Researcher: The target is Universal stress protein from Enterococcus: MKESYKKILVAVDGSTASTDAFNEALNIAERNGAKLFILTVVDYKFSLGDPAFINDALKFHLNNAEIELEQLIANSDISKLDYETKIDSGNPKRKIVDYAVETQVDLIIVGSTGKGAVEQAIVGSTTAYVVNHASCNVMVVKP

The starting antibody Fv, numbered sequentially along each chain, is: VH: QVQLVQSGAEVKKPGASVKVSCKAFGYYFIVYDVHWVRQAPGQGLEWVGWIKPGTGKTNYAQKFQGRVTMTRDTSISTAYMELSRLRSDDTAVYYCARLSISNNAMDIWGQGTMVTVSS VL: DIQMTQSPSSVSASVGDRVTIACRASESVGSSLNWYQQRPGKAPQLLIYAASSLQSGVPSRFSGSGSGTDFTLTINSLQPEDFATYYCQQSYSTRFTFGGGTKLEIK

Predicted complex (target, then binder):
Amino acid sequence: MKESYKKILVAVDGSTASTDAFNEALNIAERNGAKLFILTVVDYKFSLGDPAFINDALKFHLNNAEIELEQLIANSDISKLDYETKIDSGNPKRKIVDYAVETQVDLIIVGSTGKGAVEQAIVGSTTAYVVNHASCNVMVVKP
Amino acid sequence: QVQLVQSGAEVKKPGASVKVSCKAFGYYFIVYDVHWVRQAPGQGLEWVGWIKPGTGKTNYAQKFQGRVTMTRDTSISTAYMELSRLRSDDTAVYYCARLSISNNAMDIWGQGTMVTVSS
Amino acid sequence: DIQMTQSPSSVSASVGDRVTIACRASESVGSSLNWYQQRPGKAPQLLIYAASSLQSGVPSRFSGSGSGTDFTLTINSLQPEDFATYYCQQSYSTRFTFGGGTKLEIK
Repeated sequence: MKESYKKILVAVDGSTASTDAFNEALNIAERNGAKLFILTVVDYKFSLGDPAFINDALKFHLNNAEIELEQLIANSDISKLDYETKIDSGNPKRKIVDYAVETQVDLIIVGSTGKGAVEQAIVGSTTAYVVNHASCNVMVVKP
Repeated sequence: QVQLVQSGAEVKKPGASVKVSCKAFGYYFIVYDVHWVRQAPGQGLEWVGWIKPGTGKTNYAQKFQGRVTMTRDTSISTAYMELSRLRSDDTAVYYCARLSISNNAMDIWGQGTMVTVSS
Repeated sequence: DIQMTQSPSSVSASVGDRVTIACRASESVGSSLNWYQQRPGKAPQLLIYAASSLQSGVPSRFSGSGSGTDFTLTINSLQPEDFATYYCQQSYSTRFTFGGGTKLEIK
């Protein structure tokens, strides 16, 4: 059994569920004296199109993600934590698992649903994937 | 407008200390790491360290350990870099810069502060 | 700390030329490599981040490539305003390091 967590990853996407996960992650990181890694993944699905147009759309979405993350951190009491932030783009479920391996976190914290989800009892597809494929403990924060 | 405004030029004697200020405008100061970078006359850029304004945590280049102290005052959105036991080879322009989260790069730079160390 | 080596240290070129600047890291930095432009008497400005992504407002004649340890900045069809010093910088480590710079001068 893990006596304490040293490195914790929380994934945020601007949804209410991910904001709840973020707040829980702050509390857990403080109680454990853990370093918190805050990851936002811009889920930008590409169809066939001009590479220049796709690149400009990605820059727009990255800028929006930074604004949302800035607001989330500014409205929180993060002052007592050792933390890092990262904004990435791609498939959220794969990026979360990959970053958890890269940083060697021993806990991943995610919300039960993500951005755009209808409130239901169903766990979102990203959360399900992370639970099934993570090599460390995963905490799913429910509303 | 997002910008960083630094304090004015300083002339110091060897052995003294200098404290350079960097005031942030137009963004949430506590969210973004502030980096300090110096440039001796005719030379390249040299990274000095960073401070996280929200926590006050710092990380310094090995070369400056024990001589540099970075602080901030969040009530006036201002970061500070103090360099002690100055020597003539500390003569440089000292820049502050903000680290963008999305770019992981220094996207906003102060205008620089010339620090001259001479007897 | 990760050492960043730039080459050449200086280059002379004419308006309209294509210039390539190299940057090598002493160990892999993935894609965490940034390029800065510094005009004489001015603060540096971010040019390229994440090895190949152009910062907002940077002309498309600038491009970056590479990953791991070897990176390249290319300037197509040089303009008068491009004569400056260029620095690479790794942001992979918690301690950043810069390359020694490449001064681009008018021939």

Modeller: All structures and binding effects here are computed predictions, not measurements.

Researcher: What does VL Tyr49→Glu do to the starting design?

Modeller: It is predicted to weaken binding, so the start remains the current lead. The swap replaces an aromatic framework residue with a negatively charged one. Neither version has a reliable placement on the target, so contacts cannot explain the result.

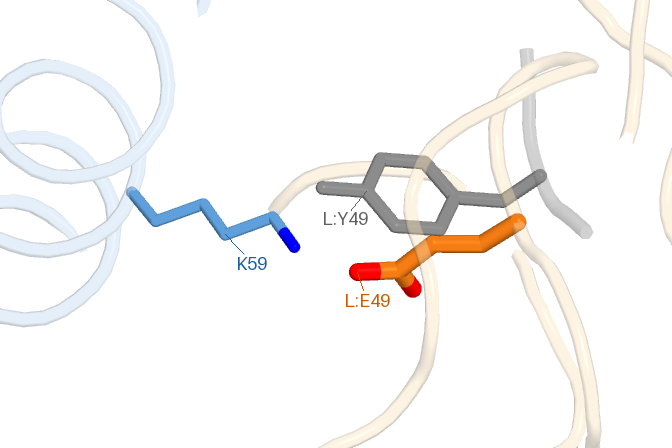
VL Tyr49→Glu beside target Lys59, with the old side chain gray, the new one orange and the target blue. Dashes in these pictures mark polar contacts in a single prediction; the text goes by what most predictions agree on, which may be fewer bonds.

Researcher: What about VH Ile101→Val?

Modeller: The modelled interface deteriorates, and isoleucine stays. Valine keeps the branched, hydrophobic character of this CDR-H3 residue but is one carbon smaller. It may offer too little surface to bury, though the docking is too uncertain in both designs to show this.

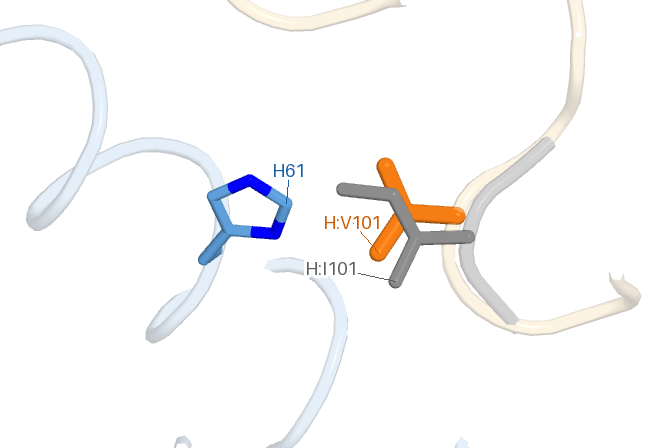
VH Ile101→Val with target His61, the old binder overlaid on the new pose.

Researcher: And next door, VH Ser102→His?

Modeller: This is also predicted to weaken binding and is dropped. A small hydroxyl side chain in CDR-H3 gives way to an imidazole ring. Bulk could be the difficulty, but there are no trustworthy contacts to compare.

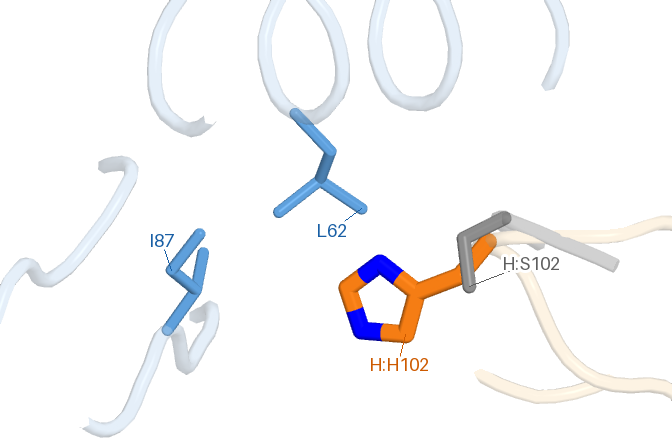
VH Ser102→His with target Leu62 and Ile87, the old binder overlaid on the new pose.

Researcher: How does VH Thr55→Tyr fare?

Modeller: The modelled interface deteriorates, leaving the current lead in place. Tyrosine retains a hydroxyl at this CDR-H2 position but carries it much farther out, on a rigid ring. How the antibody sits is unclear with either residue.

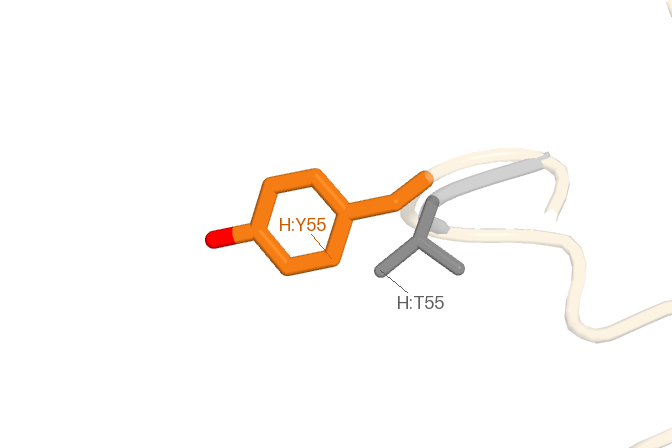
VH Thr55→Tyr, the old binder overlaid on the new pose, with no target residue near enough to draw.

Researcher: What happens with VL Leu54→Asn?

Modeller: Predicted binding is about the same, and the swap is not kept. The start has no dependable contacts, while in the variant this CDR-L2 residue makes a backbone hydrogen bond to target Lys59. Such a bond does not require an asparagine side chain.

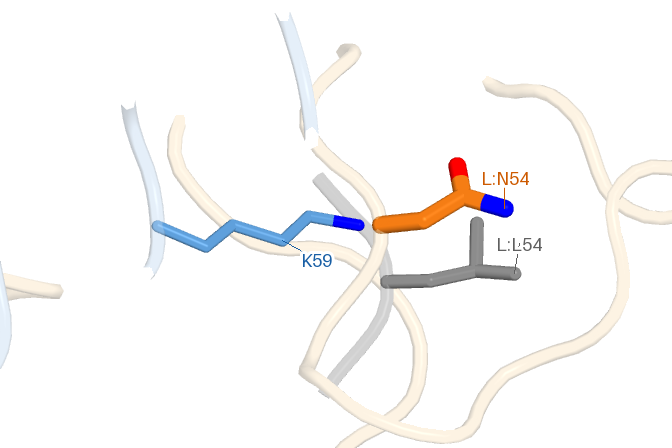
VL Leu54→Asn with target Lys59.

Researcher: And VH Lys52→Ala?

Modeller: That swap is predicted to weaken binding, so lysine stays. Alanine removes both a positive charge and a long side chain from CDR-H2. Either could matter, but neither design docks convincingly enough to tell.

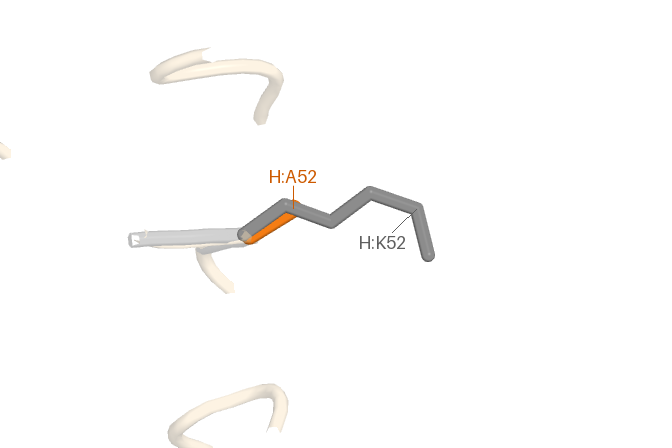
VH Lys52→Ala, the old binder overlaid on the new pose, with no target residue within drawing range.

Researcher: What does VH Tyr28→Ala do?

Modeller: The modelled interface improves, and this variant becomes the current lead. The previously uncertain antibody now has a defined placement, in which VH Ala28 of CDR-H1 rests against target Glu70, a helix residue, and hydrogen-bonds to it through the backbone. That bond needs no large side chain, and removing the ring may let the loops settle more easily along the helix.

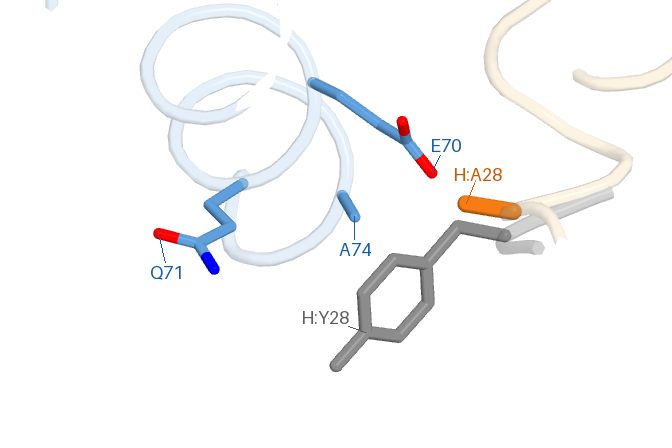
VH Tyr28→Ala with target Glu70, Gln71 and Ala74.

Researcher: From that design, what about VH Lys57→His?

Modeller: It is predicted to weaken binding and is set aside. VH Lys57, in CDR-H2, forms a salt bridge with Asp82 in a target loop. Histidine loses that pairing and only grazes target Lys80. Being shorter and mostly uncharged at neutral pH, it is probably a poorer partner for the aspartate.

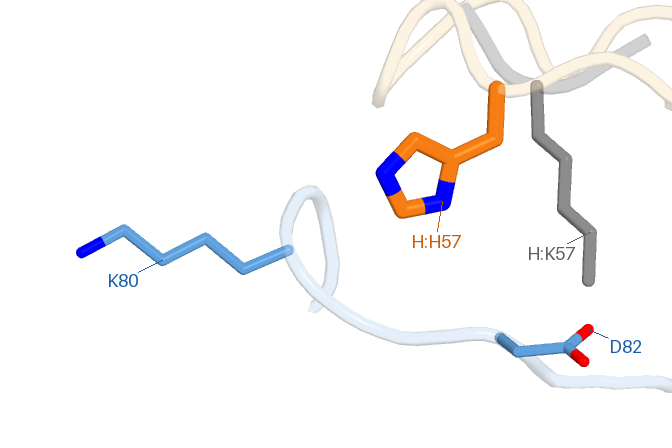
VH Lys57→His with target Lys80 and Asp82.

Researcher: How about VH Thr55→Asn?

Modeller: The modelled interface improves greatly, and the swap joins VH Ala28 in the current lead. Threonine simply lies against target Ser79. Asparagine keeps that contact, adds one with target Tyr83 and hydrogen-bonds to the backbone of target Leu81. Elsewhere, VH Ile101 trades packing against target Glu66 for packing against Lys86.

An amide reaches a little farther than threonine's hydroxyl and can both donate and accept hydrogen bonds. That plausibly suits a loop with exposed backbone groups, without the bulk of the tyrosine tried earlier.

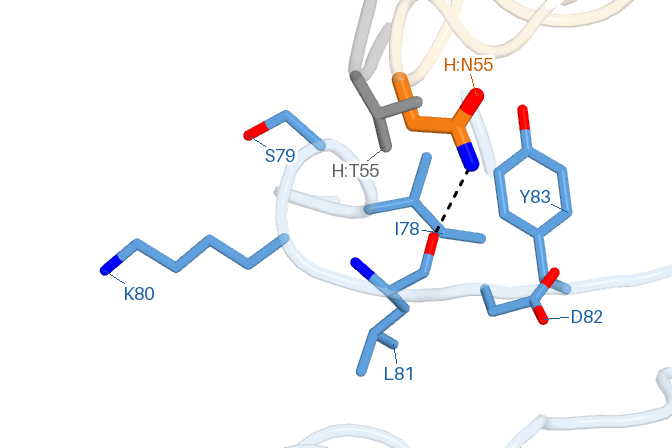
VH Thr55→Asn with target Ile78, Ser79, Lys80, Leu81, Asp82 and Tyr83.

Researcher: What comes of VH Ile101→Leu?

Modeller: Leucine is predicted to weaken binding, so the current lead stands. Isoleucine makes a backbone hydrogen bond to target Glu66 and nestles between Leu69 on the target helix and Thr85, Lys86 and Ile87 on a strand. Leucine touches only the helix, at Glu66, Leu69 and Glu70, and loses that bond.

The effect spreads through CDR-H3. VH Ser100 and the backbone of VH Ser102 lose their hydrogen bonds to target Glu66, and VH Asp107 comes close to that like-charged residue. The two side chains are isomers, so the position of the branch seems to matter for seating the loop.

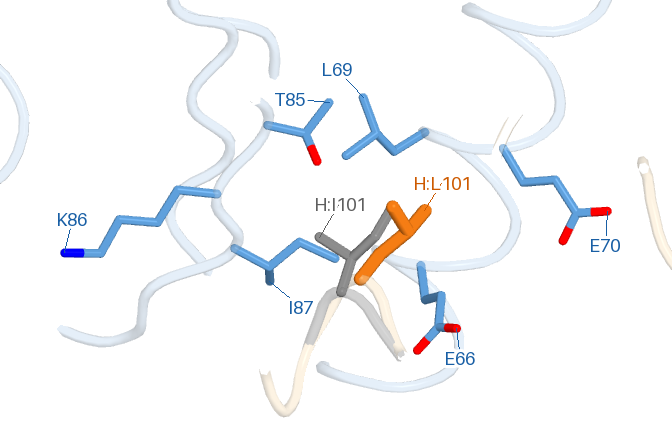
VH Ile101→Leu with target Glu66, Leu69, Glu70, Thr85, Lys86 and Ile87.

Researcher: And VH Ile101→His?

Modeller: The modelled interface deteriorates sharply, and isoleucine is retained. Where isoleucine spans helix and strand, the histidine variant has no reliable placement at all. A flat, polar ring probably fits this largely hydrophobic patch poorly. Together with valine and leucine, it suggests that size, shape and hydrophobicity all count here.

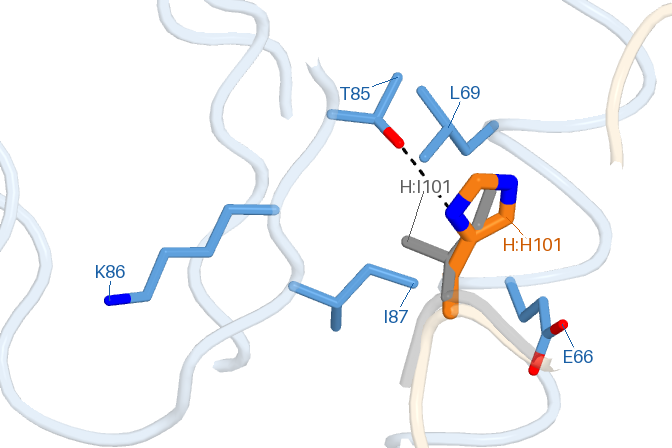
VH Ile101→His with target Glu66, Leu69, Thr85, Lys86 and Ile87.

Researcher: What is the effect of VH Ser102→Thr?

Modeller: This step is predicted to weaken binding and is not carried forward. Serine hydrogen-bonds to target Glu66 through both backbone and side chain, and sits against Glu66 and Ile87. Threonine keeps both bonds, but its packing shifts to target Leu62. Its extra methyl may make a close fit harder, which would agree with the earlier histidine result at this position.

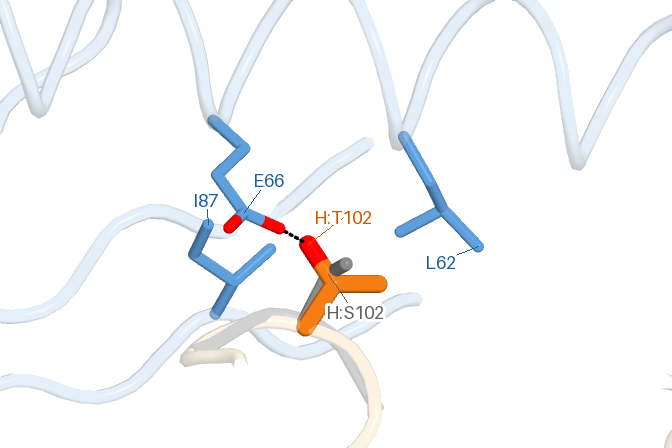
VH Ser102→Thr with target Leu62, Glu66 and Ile87.

Researcher: What about VH Ala28→Tyr, now that VH Asn55 is present?

Modeller: With tyrosine restored, the modelled interface deteriorates, so alanine stays. Tyrosine preserves the backbone bond and packing with target Glu70 and even adds contact with Ala74. However, VH Ser102 loses its backbone bond to target Glu66. The ring may shift the antibody enough that a local gain costs a better interaction in another loop.

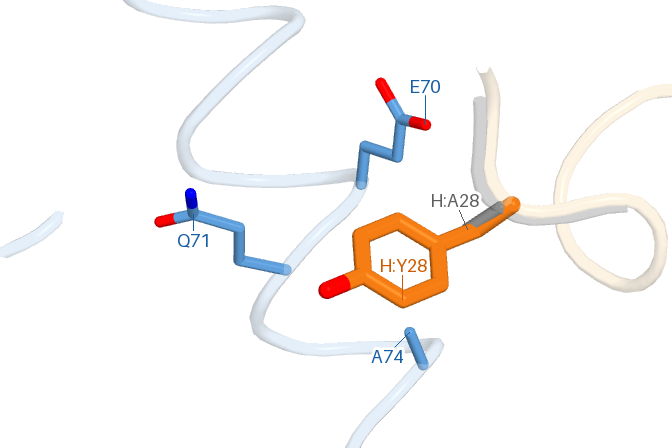
VH Ala28→Tyr with target Glu70, Gln71 and Ala74.

Researcher: How does VH Tyr32→Trp turn out?

Modeller: It is predicted to weaken binding substantially and is discarded. This CDR-H1 tyrosine lies against target Glu66 and Glu70, a helical turn apart, and hydrogen-bonds to both. Tryptophan still touches both but bonds only to Glu70. The lost bond may contribute, as may the difficulty of fitting a larger ring with a differently placed donor.

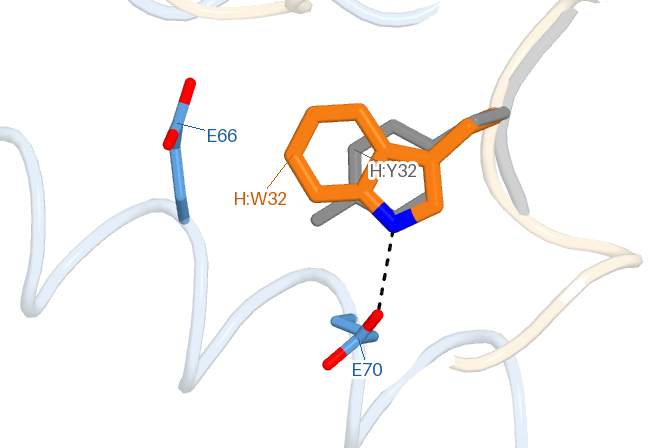
VH Tyr32→Trp with target Glu66 and Glu70.

Researcher: And VH Gly54→Ala?

Modeller: The modelled interface deteriorates, and the current lead is unchanged. This CDR-H2 glycine only brushes target Ile78, Ser79 and Tyr83, whereas alanine makes firmer contact with Tyr83. Those contacts do not explain the loss. Glycine may permit a backbone shape or close approach that even a methyl hinders.

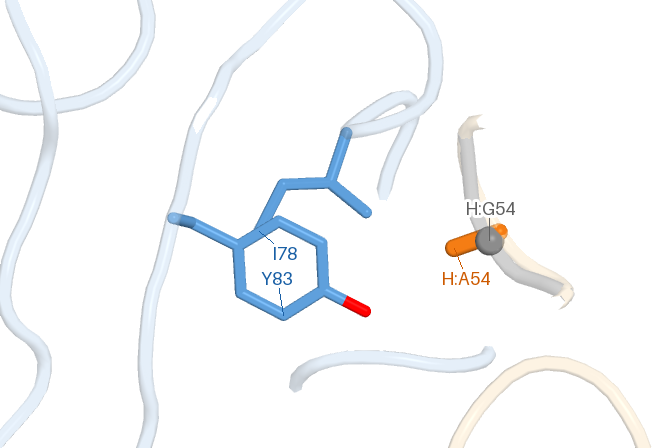
VH Gly54→Ala with target Ile78 and Tyr83.

Researcher: What about VH Gly54→Asp?

Modeller: Aspartate is predicted to weaken binding severely, so glycine remains. Its light contacts give way to a complex too uncertain to interpret. If space or backbone geometry already disfavors alanine, a larger side chain with a charge to keep solvated would probably be harder still to accommodate.

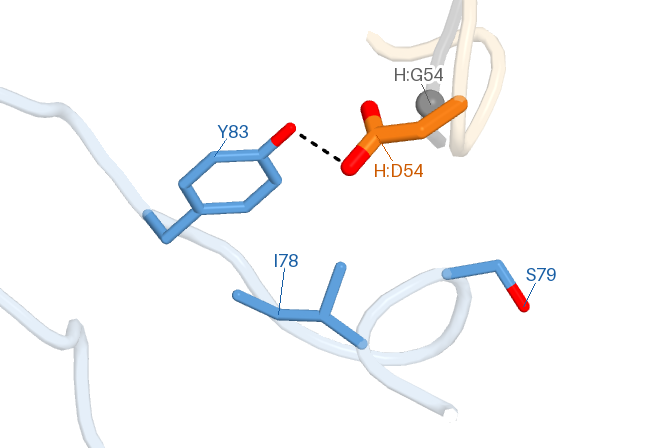
VH Gly54→Asp with target Ile78, Ser79 and Tyr83.

Researcher: What does VH Ser102→Ala do?

Modeller: The modelled interface improves, making this the current lead. Alanine gives up serine's side-chain bond to target Glu66 and its contact with Ile87. It keeps the backbone bond and packing with Glu66 and gains contact with target Leu62.

The hydroxyl appears dispensable, perhaps because its bond barely repays the cost of shedding water. Threonine also reaches Leu62, so the likely advantage is getting there with a small, nonpolar side chain while staying snug against Glu66.

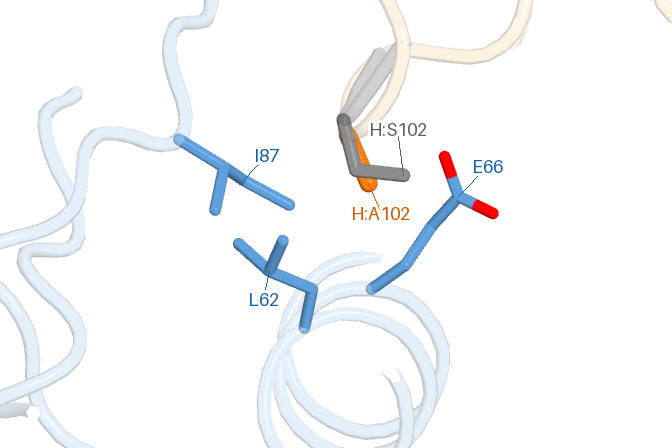
VH Ser102→Ala with target Leu62, Glu66 and Ile87.

Researcher: Which design is best overall?

Modeller: The one carrying VH Tyr28→Ala + VH Thr55→Asn + VH Ser102→Ala. Its interface is confidently modelled, and together the swaps are predicted to strengthen binding greatly over the start.

Its sequence is: VH: QVQLVQSGAEVKKPGASVKVSCKAFGYAFIVYDVHWVRQAPGQGLEWVGWIKPGNGKTNYAQKFQGRVTMTRDTSISTAYMELSRLRSDDTAVYYCARLSIANNAMDIWGQGTMVTVSS VL: DIQMTQSPSSVSASVGDRVTIACRASESVGSSLNWYQQRPGKAPQLLIYAASSLQSGVPSRFSGSGSGTDFTLTINSLQPEDFATYYCQQSYSTRFTFGGGTKLEIK

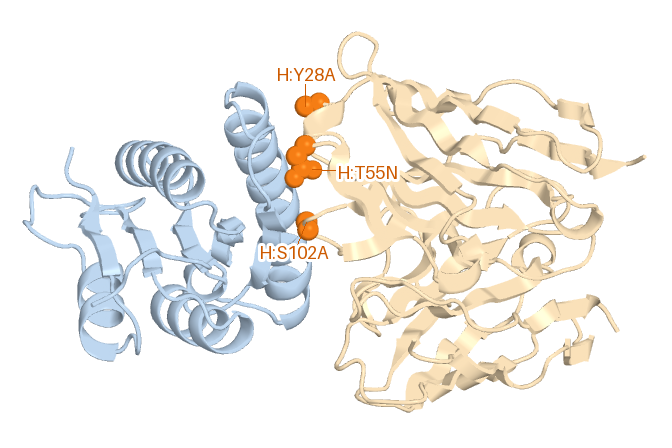
The final complex, with the target pale blue, the binder pale orange and the side chains that differ from the start as orange spheres.

Researcher: So what does this target want from a binder?

Modeller: The predictions favor hydrogen bonds to its helix glutamates, with close packing around them. Target Glu66 bonds to VH Ser100 and the backbones of VH Ile101 and Ala102. Target Glu70 bonds to VH Tyr32 and the backbone of VH Ala28, while VH Val31 lies against target Glu70, Ile73 and Ala74. Small alanines are preferred at VH 28 and 102, tyrosine at VH 32, and isoleucine at VH 101, where it bridges helix and strand.

At the neighboring target loop and strand, they favor glycine at VH 54 and an asparagine at VH 55 that reaches the backbone of target Leu81. Lysine is preferred at VH 57 and at VH 52, which in the final model touches target Tyr83 and forms a salt bridge with Glu84. VL Leu54 adds a backbone bond to target Lys59.

They disfavor extra bulk at VH 28, 32, 54 and 102, tyrosine at VH 55, acidic residues at VH 54 or VL 49, and even conservative replacements for VH Ile101.